Pairing a minibinder with a prefoldin strand

An exposed strand offers backbone hydrogen bonds to almost any partner, so a binder must distinguish it through the surrounding side chains. This site on prefoldin subunit beta, from a Candidatus Aenigmatarchaeota archaeon, mixes oily patches on a strand and nearby helices with charges of both signs. All structures and binding outcomes here come from computation, and none was measured.

Target: MAEIPPQAQQMIVALQNAQQQLQAFAMQKQAFVLQRHETERAIDELERTGEKDDVYRVSGPIMIRSTKQKLLEDLKARIEKMDASVKRITEMEKKTAERAQETQVKLERLFSQPQAKGAAG

Starting 68-residue minibinder: GRLTVTIEDGVAIVRYDPDAPDEPRTETVSKRPGRVTIDVNLPDVGSEEELERIAAETLERALEVLAQ

Folding the sequences together gives this model.
């Protein structure tokens, strides 16, 4: 094996890119997990409030008086959106891993097929 | 009494416990990533309007601390 065929080099690069993509997906999922924990803590604090407590929605420098019920609905909806995002990332991870496995198999087959020089393959 | 302001994940909660033990007026700031709590001991608050003013100022400070 005096040299690597061009299609094998392309497969090697694709595997490297897939690994980088999988690492990026894992980091994105970890960020959502951490954000989810923060939202859960806010829900827990809010559920412990009573009628005499004032609650506000905060958006940048703006605070708007709200209600416990409205804020709980918003926070729970936010958790649902985060869970949907994690599910979508997990699906992309699965597809990326499947494509990488297919490429790995093709690469292994290419190197296990003895052929005359000059053939594509 | 004791005034507590907490900001976390876009929600601010203002609590005043009039039954908290009277202590010298002091302020304690606690900060974690994405969460700020300010506790203020308020002996002898003279009016509801004064309490509301102090609460609004405390909320503003909590927002400033959160942004740091």
């Amino acid at each position: 094996m005096a040299e690597i065929p061009p299609q094998a080099q392309q497969m090697i690069v694709a595997l490297q890119n897939a690994q980088q993509q999988l690492q990026a997906f894992a980091m994105q999922k970890q960020a959502f997990v951490l954000q989810r924990h923060e939202t859960e803590r806010a829900i827990d604090e809010l559920e412990r409030t009573g009628e005499k407590d004032d609650v506000y929605r905060v958006s940048g420098p703006i605070m708007i008086r709200s209600t416990k019920q409205k804020l709980l609905e918003d926070l729970k909806a936010r958790i649902e959106k985060m869970d949907a995002s994690v599910k979508r990332i997990t699906e992309m991870e699965k597809k990326t891993a499947e494509r990488a496995q297919e490429t790995q198999v093709k690469l292994e087959r290419l190197f296990s097929q003895p052929q005359a020089k000059g053939a594509a393959g | 009494g004791r005034l507590t302001v907490t900001i976390e994940d876009g929600v601010a909660i203002v609590r005043y416990d009039p039954d908290a033990p009277d202590e010298p007026r002091t302020e304690t700031v606690s900060k974690r990533p994405g969460r700020v709590t300010i506790d203020v001991n308020l002996p002898d608050v003279g009016s509801e309007e004064e309490l509301e003013r102090i609460a609004a100022e405390t909320l503003e400070r909590a927002l400033e601390v959160l942004a740091q």

The binder's second strand pairs with the target, Gly10, Ala12 and Val14 bonding through their backbones to target Val58, Tyr56 and Asp54. Swaps always name binder residues. Each mutant is made from and compared with the parent, the best design so far.

Val14→Ile enlarges a side chain resting on target Tyr56. The mutant is predicted to bind worse, and its placement becomes uncertain. A larger branched residue may fit poorly here.

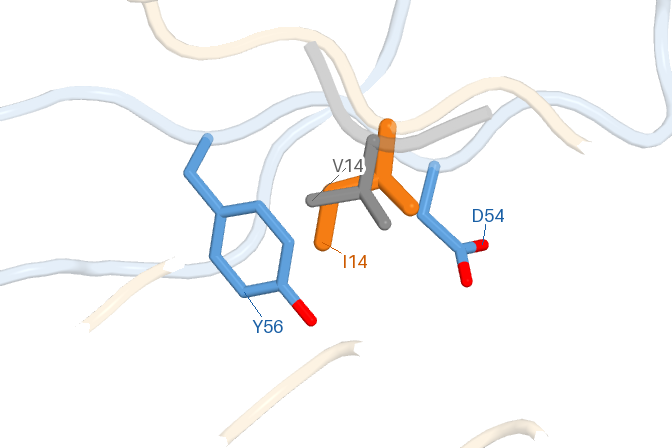
Val14→Ile near target Asp54 and Tyr56, with the old side chain gray, the new one orange and target residues blue. Here and below, any dashes link polar atoms that lie close in one sampled model; the description keeps to bonds found in a majority of the models.

Leu59→His + Glu60→Asp changes two helix residues: the leucine lies against target Tyr56 and Met63, while the glutamate grazes target Met63. A large predicted loss follows, with no reliable complex. Histidine may cover this oily patch poorly, and aspartate could weaken the helix.

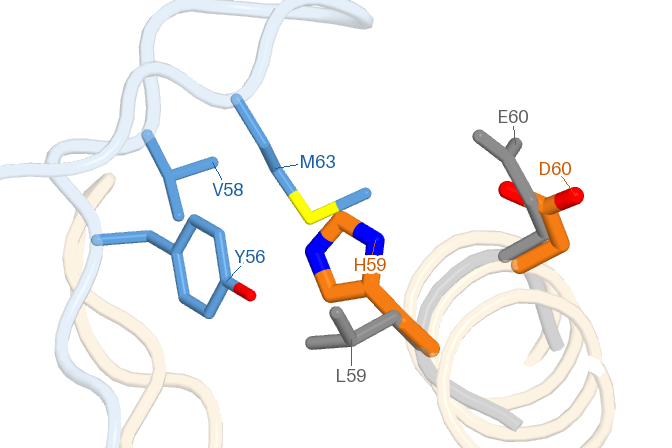
Leu59→His + Glu60→Asp, overlaid on the parent's pose, with target Tyr56, Val58 and Met63.

Ile7→Val + Ala12→Leu + Arg15→Lys + Leu63→Gln alters residues touching, respectively, target Val58 (faintly), Tyr56, Glu45 and Asp53, and Met63. Predicted binding is far worse, and no dependable arrangement emerges. Crowding at position 12 is one possibility among several.

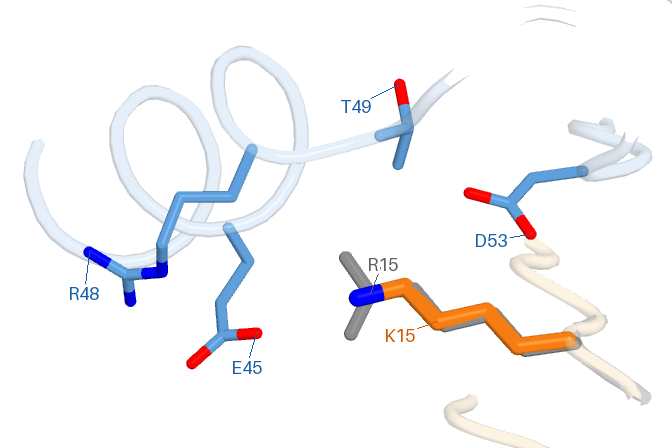
Arg15→Lys, overlaid on the parent's pose, with target Glu45, Arg48, Thr49 and Asp53.

Leu59→Glu + Leu63→Pro replaces both leucines covering target Met63. The predicted loss is large and the docking unresolved. Glutamate puts charge on a nonpolar surface, and proline probably disrupts the helix.

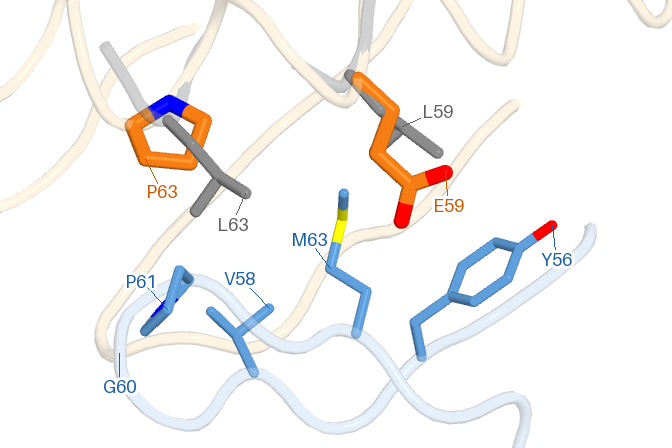
Leu59→Glu + Leu63→Pro, overlaid on the parent's pose, with target Tyr56, Gly60, Pro61 and Met63.

Val14→Lys revisits the residue on target Tyr56. This is a predicted gain and becomes the parent. Lysine keeps the backbone bond to target Asp54 and adds packing and a salt bridge with it, a plausible source of the improvement. Binder Leu63 also reaches target Pro61.

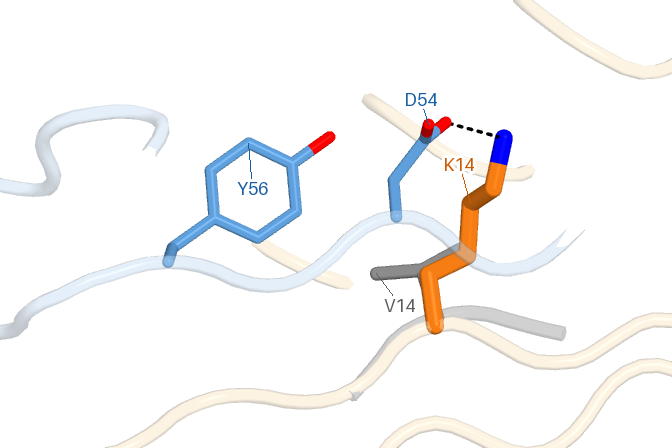
Val14→Lys with target Asp54 and Tyr56.

Arg15→Met removes a side chain that now forms salt bridges with target Glu45 and Asp53. The mutant is predicted to bind far worse and cannot be placed reliably. Methionine is long but neutral, so this acidic corner probably favors arginine's charge and hydrogen bonding.

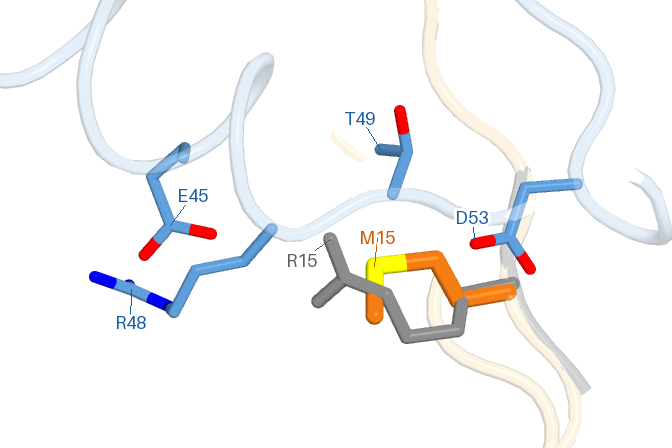
Arg15→Met, overlaid on the parent's pose, with target Glu45, Arg48, Thr49 and Asp53.

Next comes Ala12→Val + Ile13→Leu + Lys14→Tyr + Arg35→Gln. Ala12 touches target Tyr56 and Met63, Ile13 nestles among target Glu45, Leu46, Thr49 and Val55, Lys14 pairs with target Asp54, and Arg35 sits near target Arg41. Predicted binding drops steeply, leaving the geometry uncertain. Reshaping three consecutive residues may spoil the strand pairing.

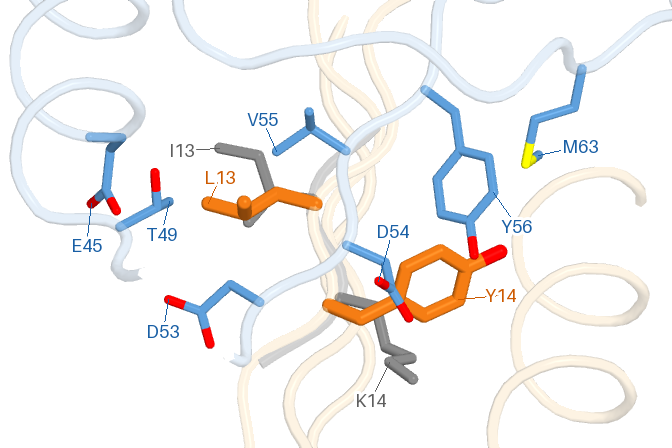
Lys14→Tyr and Ile13→Leu, overlaid on the parent's pose, with target Glu45, Asp54, Val55 and Tyr56.

Glu64→Ala trims a helix residue with no lasting target contact. Predicted binding is essentially unchanged, and the parent stays. Alanine also touches nothing on the target, which likely explains the indifference.

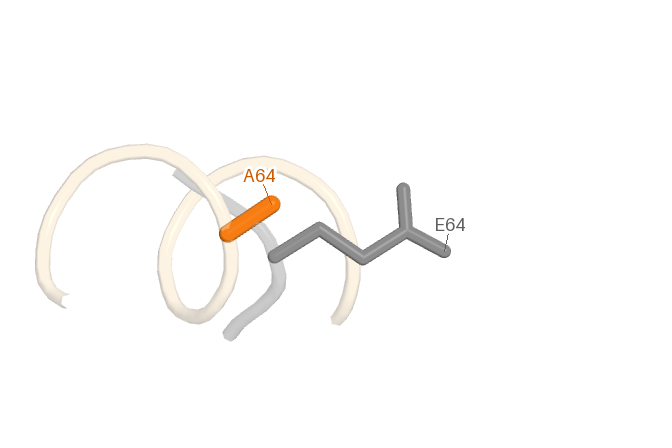
Glu64→Ala, with no target residue near enough to draw.

Lys14→Val + Ser47→Asp changes the partner of target Asp54 and a loop residue away from the interface. The pair is predicted to bind worse. Valine regains target Tyr56, and Asp47 makes no steady contact. The missing salt bridge probably costs something, although binder Glu52 no longer sits near the like charge of target Asp54.

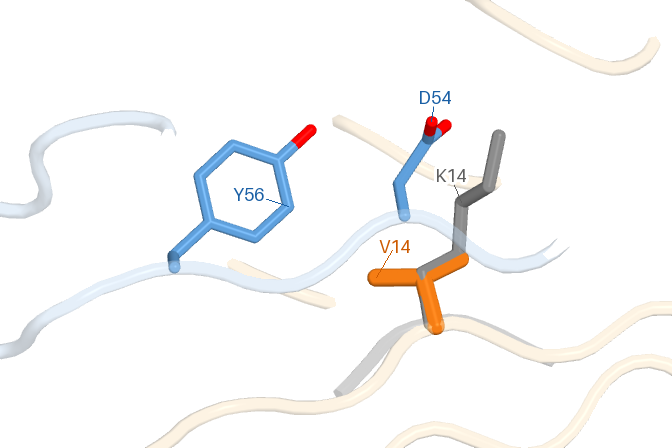
Lys14→Val with target Asp54 and Tyr56.

In Val11→Ile + Arg35→Asp + Leu59→Tyr + Leu63→His, the valine touches target Leu71 and Leu75, the arginine faces target Arg41, and the leucines cover target Tyr56, Pro61 and Met63. The result is a predicted loss. Yet Ile11 adds target Leu46, Asp35 forms a salt bridge with target Arg41, and both new rings hydrogen-bond to the backbone of target Gly60. These contacts do not explain the decline, though position 59 does leave target Tyr56.

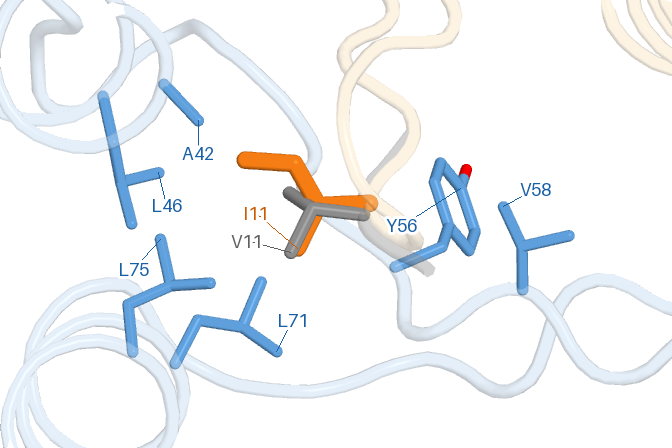
Val11→Ile with target Leu46, Leu71 and Leu75.

Val11→Met + Ile13→Val + Lys14→Arg + Arg15→Leu rewrites the paired strand, including its contacts with target Leu71, Val55, Asp54 and Asp53, respectively. A heavy predicted loss results, without a trustworthy binding mode. Neutralizing position 15 could suffice, as the methionine mutant suggests.

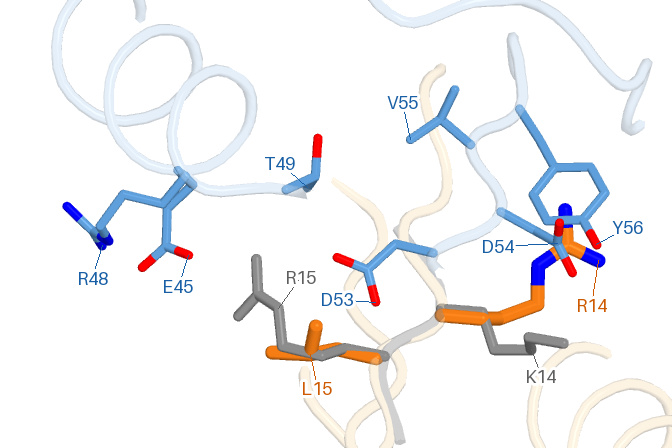
Arg15→Leu and Lys14→Arg, overlaid on the parent's pose, with target Glu45, Asp53 and Asp54.

Glu8→Gln + Ala12→Val + Ile13→Leu + Arg35→Leu changes the salt-bridge partner of target Arg41, the residues on target Tyr56 and Val55, and the arginine near target Arg41. It is predicted to bind far worse, with its position unsettled. The same swaps at 12 and 13 appeared in an earlier loss, suggesting a tight fit there without proving it.

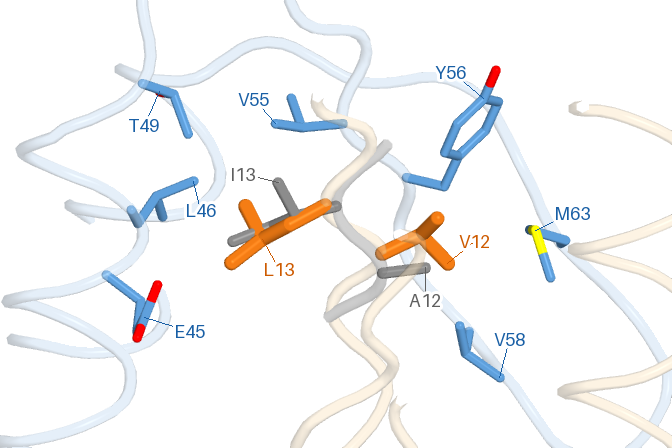
Ile13→Leu and Ala12→Val, overlaid on the parent's pose, with target Leu46, Val55, Tyr56 and Met63.

Ile7→Ala + Arg15→Glu + Glu52→Asp + Leu59→Gln affects two nonpolar contacts with target Met63, the arginine bridging target Glu45 and Asp53, and an acid near target Asp54. The predicted loss is severe, and no convincing complex forms. Glu15 would probably repel the acids that arginine attracted.

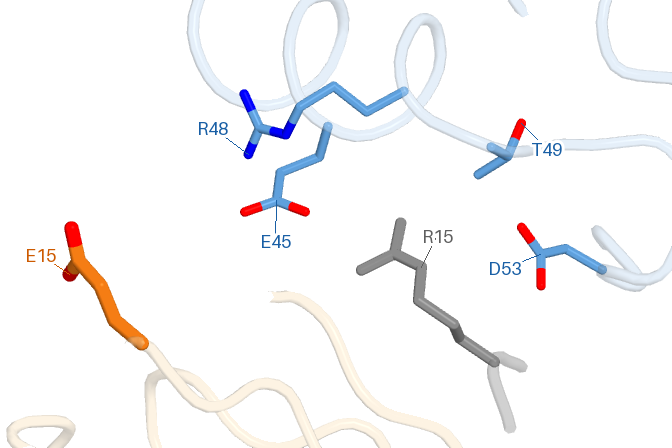
Arg15→Glu, overlaid on the parent's pose, with target Glu45, Arg48, Thr49 and Asp53.

Ile7→Val + Glu8→Tyr + Ile13→Ala + Lys14→Ser replaces residues meeting target Met63, Arg41, Val55 and Asp54, respectively. Predicted binding is much worse and the orientation doubtful. Alanine may leave isoleucine's niche underfilled, while two salt bridges are given up as well.

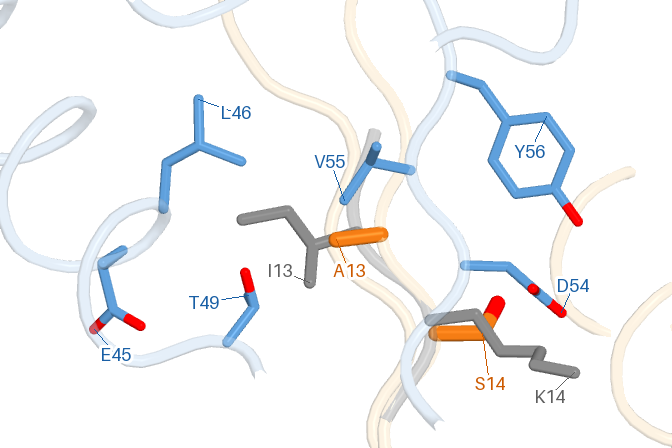
Lys14→Ser and Ile13→Ala, overlaid on the parent's pose, with target Leu46, Thr49, Asp54 and Val55.

Arg35→Met removes a positive charge near target Arg41. The prediction stays about level, so the parent is kept. Methionine only brushes that arginine, and the apparent repulsion seems to have cost little.

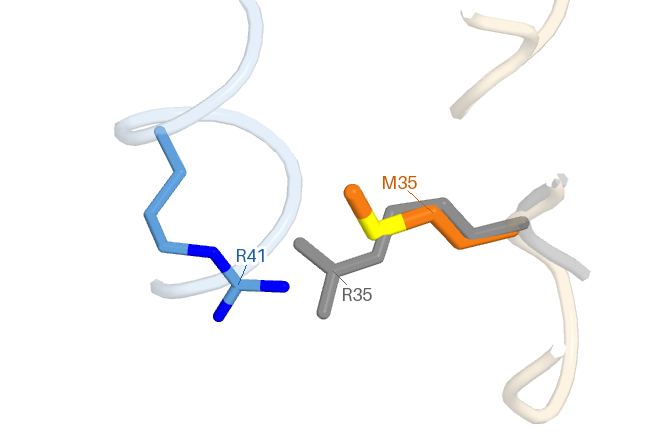
Arg35→Met with target Arg41.

Glu8→Ile + Lys14→Val + Pro33→Asp + Ala67→Arg replaces the salt-bridge partners of target Arg41 and Asp54, plus two residues without steady contacts. The mutant is predicted to bind better and becomes the parent. Ile8 lies against target Arg41 and Ala42, Val14 keeps its backbone bond, and Asp33 and Arg67 skim target Glu38 and Pro61. Binder Asp9 and Val11 also gain target Gln35 and Leu46. Added packing may outweigh the lost bridges, but no swap can be credited alone.

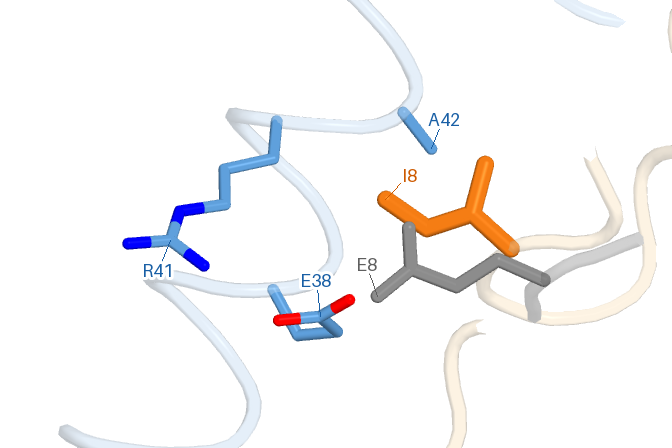
Glu8→Ile with target Glu38, Arg41 and Ala42.

Ile13→Ala + Arg15→Ser + Asp33→Glu + Leu63→Phe alters contacts with target Val55, Asp53, Glu38 and Met63, respectively. This brings a large predicted loss and no well-defined complex. Shortening both 13 and 15 probably strips the strand of side-chain support.

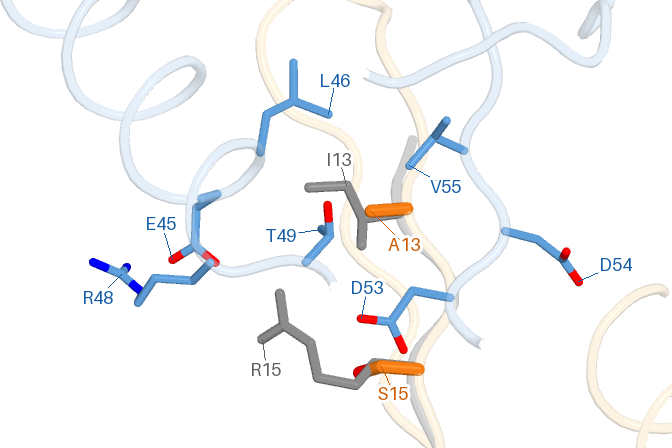
Ile13→Ala and Arg15→Ser, overlaid on the parent's pose, with target Glu45, Leu46, Asp53 and Val55.

Asp9→Ala + Leu66→Tyr changes an aspartate bonded to target Gln35, Thr39 and Arg78, and a leucine without steady contact. The outcome is a predicted gain, and both swaps are kept. Ala9 retains only the backbone bond to target Arg78, and binder Val11 leaves target Leu46. However, Tyr66 reaches target Val58, and binder Arg67 settles against target Gly60 and Pro61. The helix's wider coverage may account for the gain, though neither swap is tested alone.

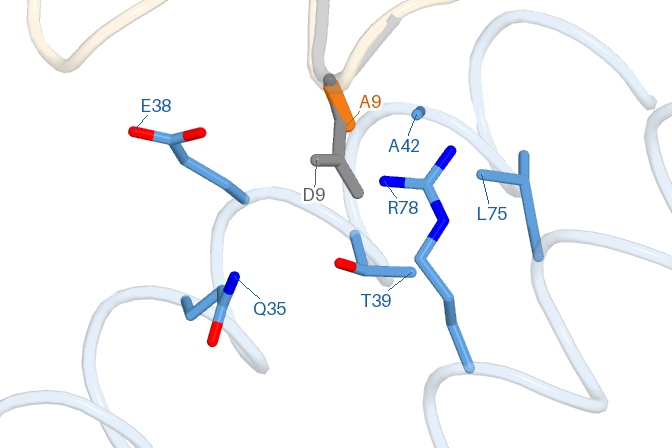
Asp9→Ala with target Gln35, Thr39 and Arg78.

This mutant is the best overall, with a confidently modelled interface and far better predicted binding than the start. It carries Glu8→Ile + Asp9→Ala + Pro33→Asp + Leu66→Tyr + Ala67→Arg, with position 14 back at valine.

Final design: GRLTVTIIAGVAIVRYDPDAPDEPRTETVSKRDGRVTIDVNLPDVGSEEELERIAAETLERALEVYRQ

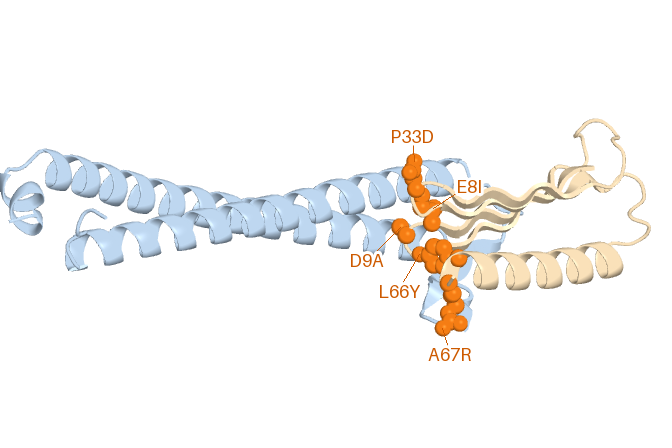
The final complex, with the target pale blue, the binder pale orange and side chains differing from the start as orange spheres.

The predictions favor a paired strand with binder Gly10, a small Ala12, Val11 against target Leu71 and Leu75, and Ile13 beside target Leu46 and Val55, though the evidence for 11 to 13 comes from combined swaps. They favor arginine at 15 near target Asp53, even though its salt bridges are absent from the final model. Position 14 accepts valine or lysine, with lysine ahead in the direct comparison and isoleucine behind.

Around that strand, the favored design places Ile8 on target Arg41 and Ala42, and covers target Tyr56, Val58, Pro61 and Met63 with Leu59, Leu63, Tyr66 and Arg67. Salt bridges at 8, 9 and 14 appear dispensable when other contacts compensate. The predictions argue against removing the arginine at 15 and, less directly, against enlarging 12, reshaping 13 or putting polar residues or proline in place of the two helix leucines.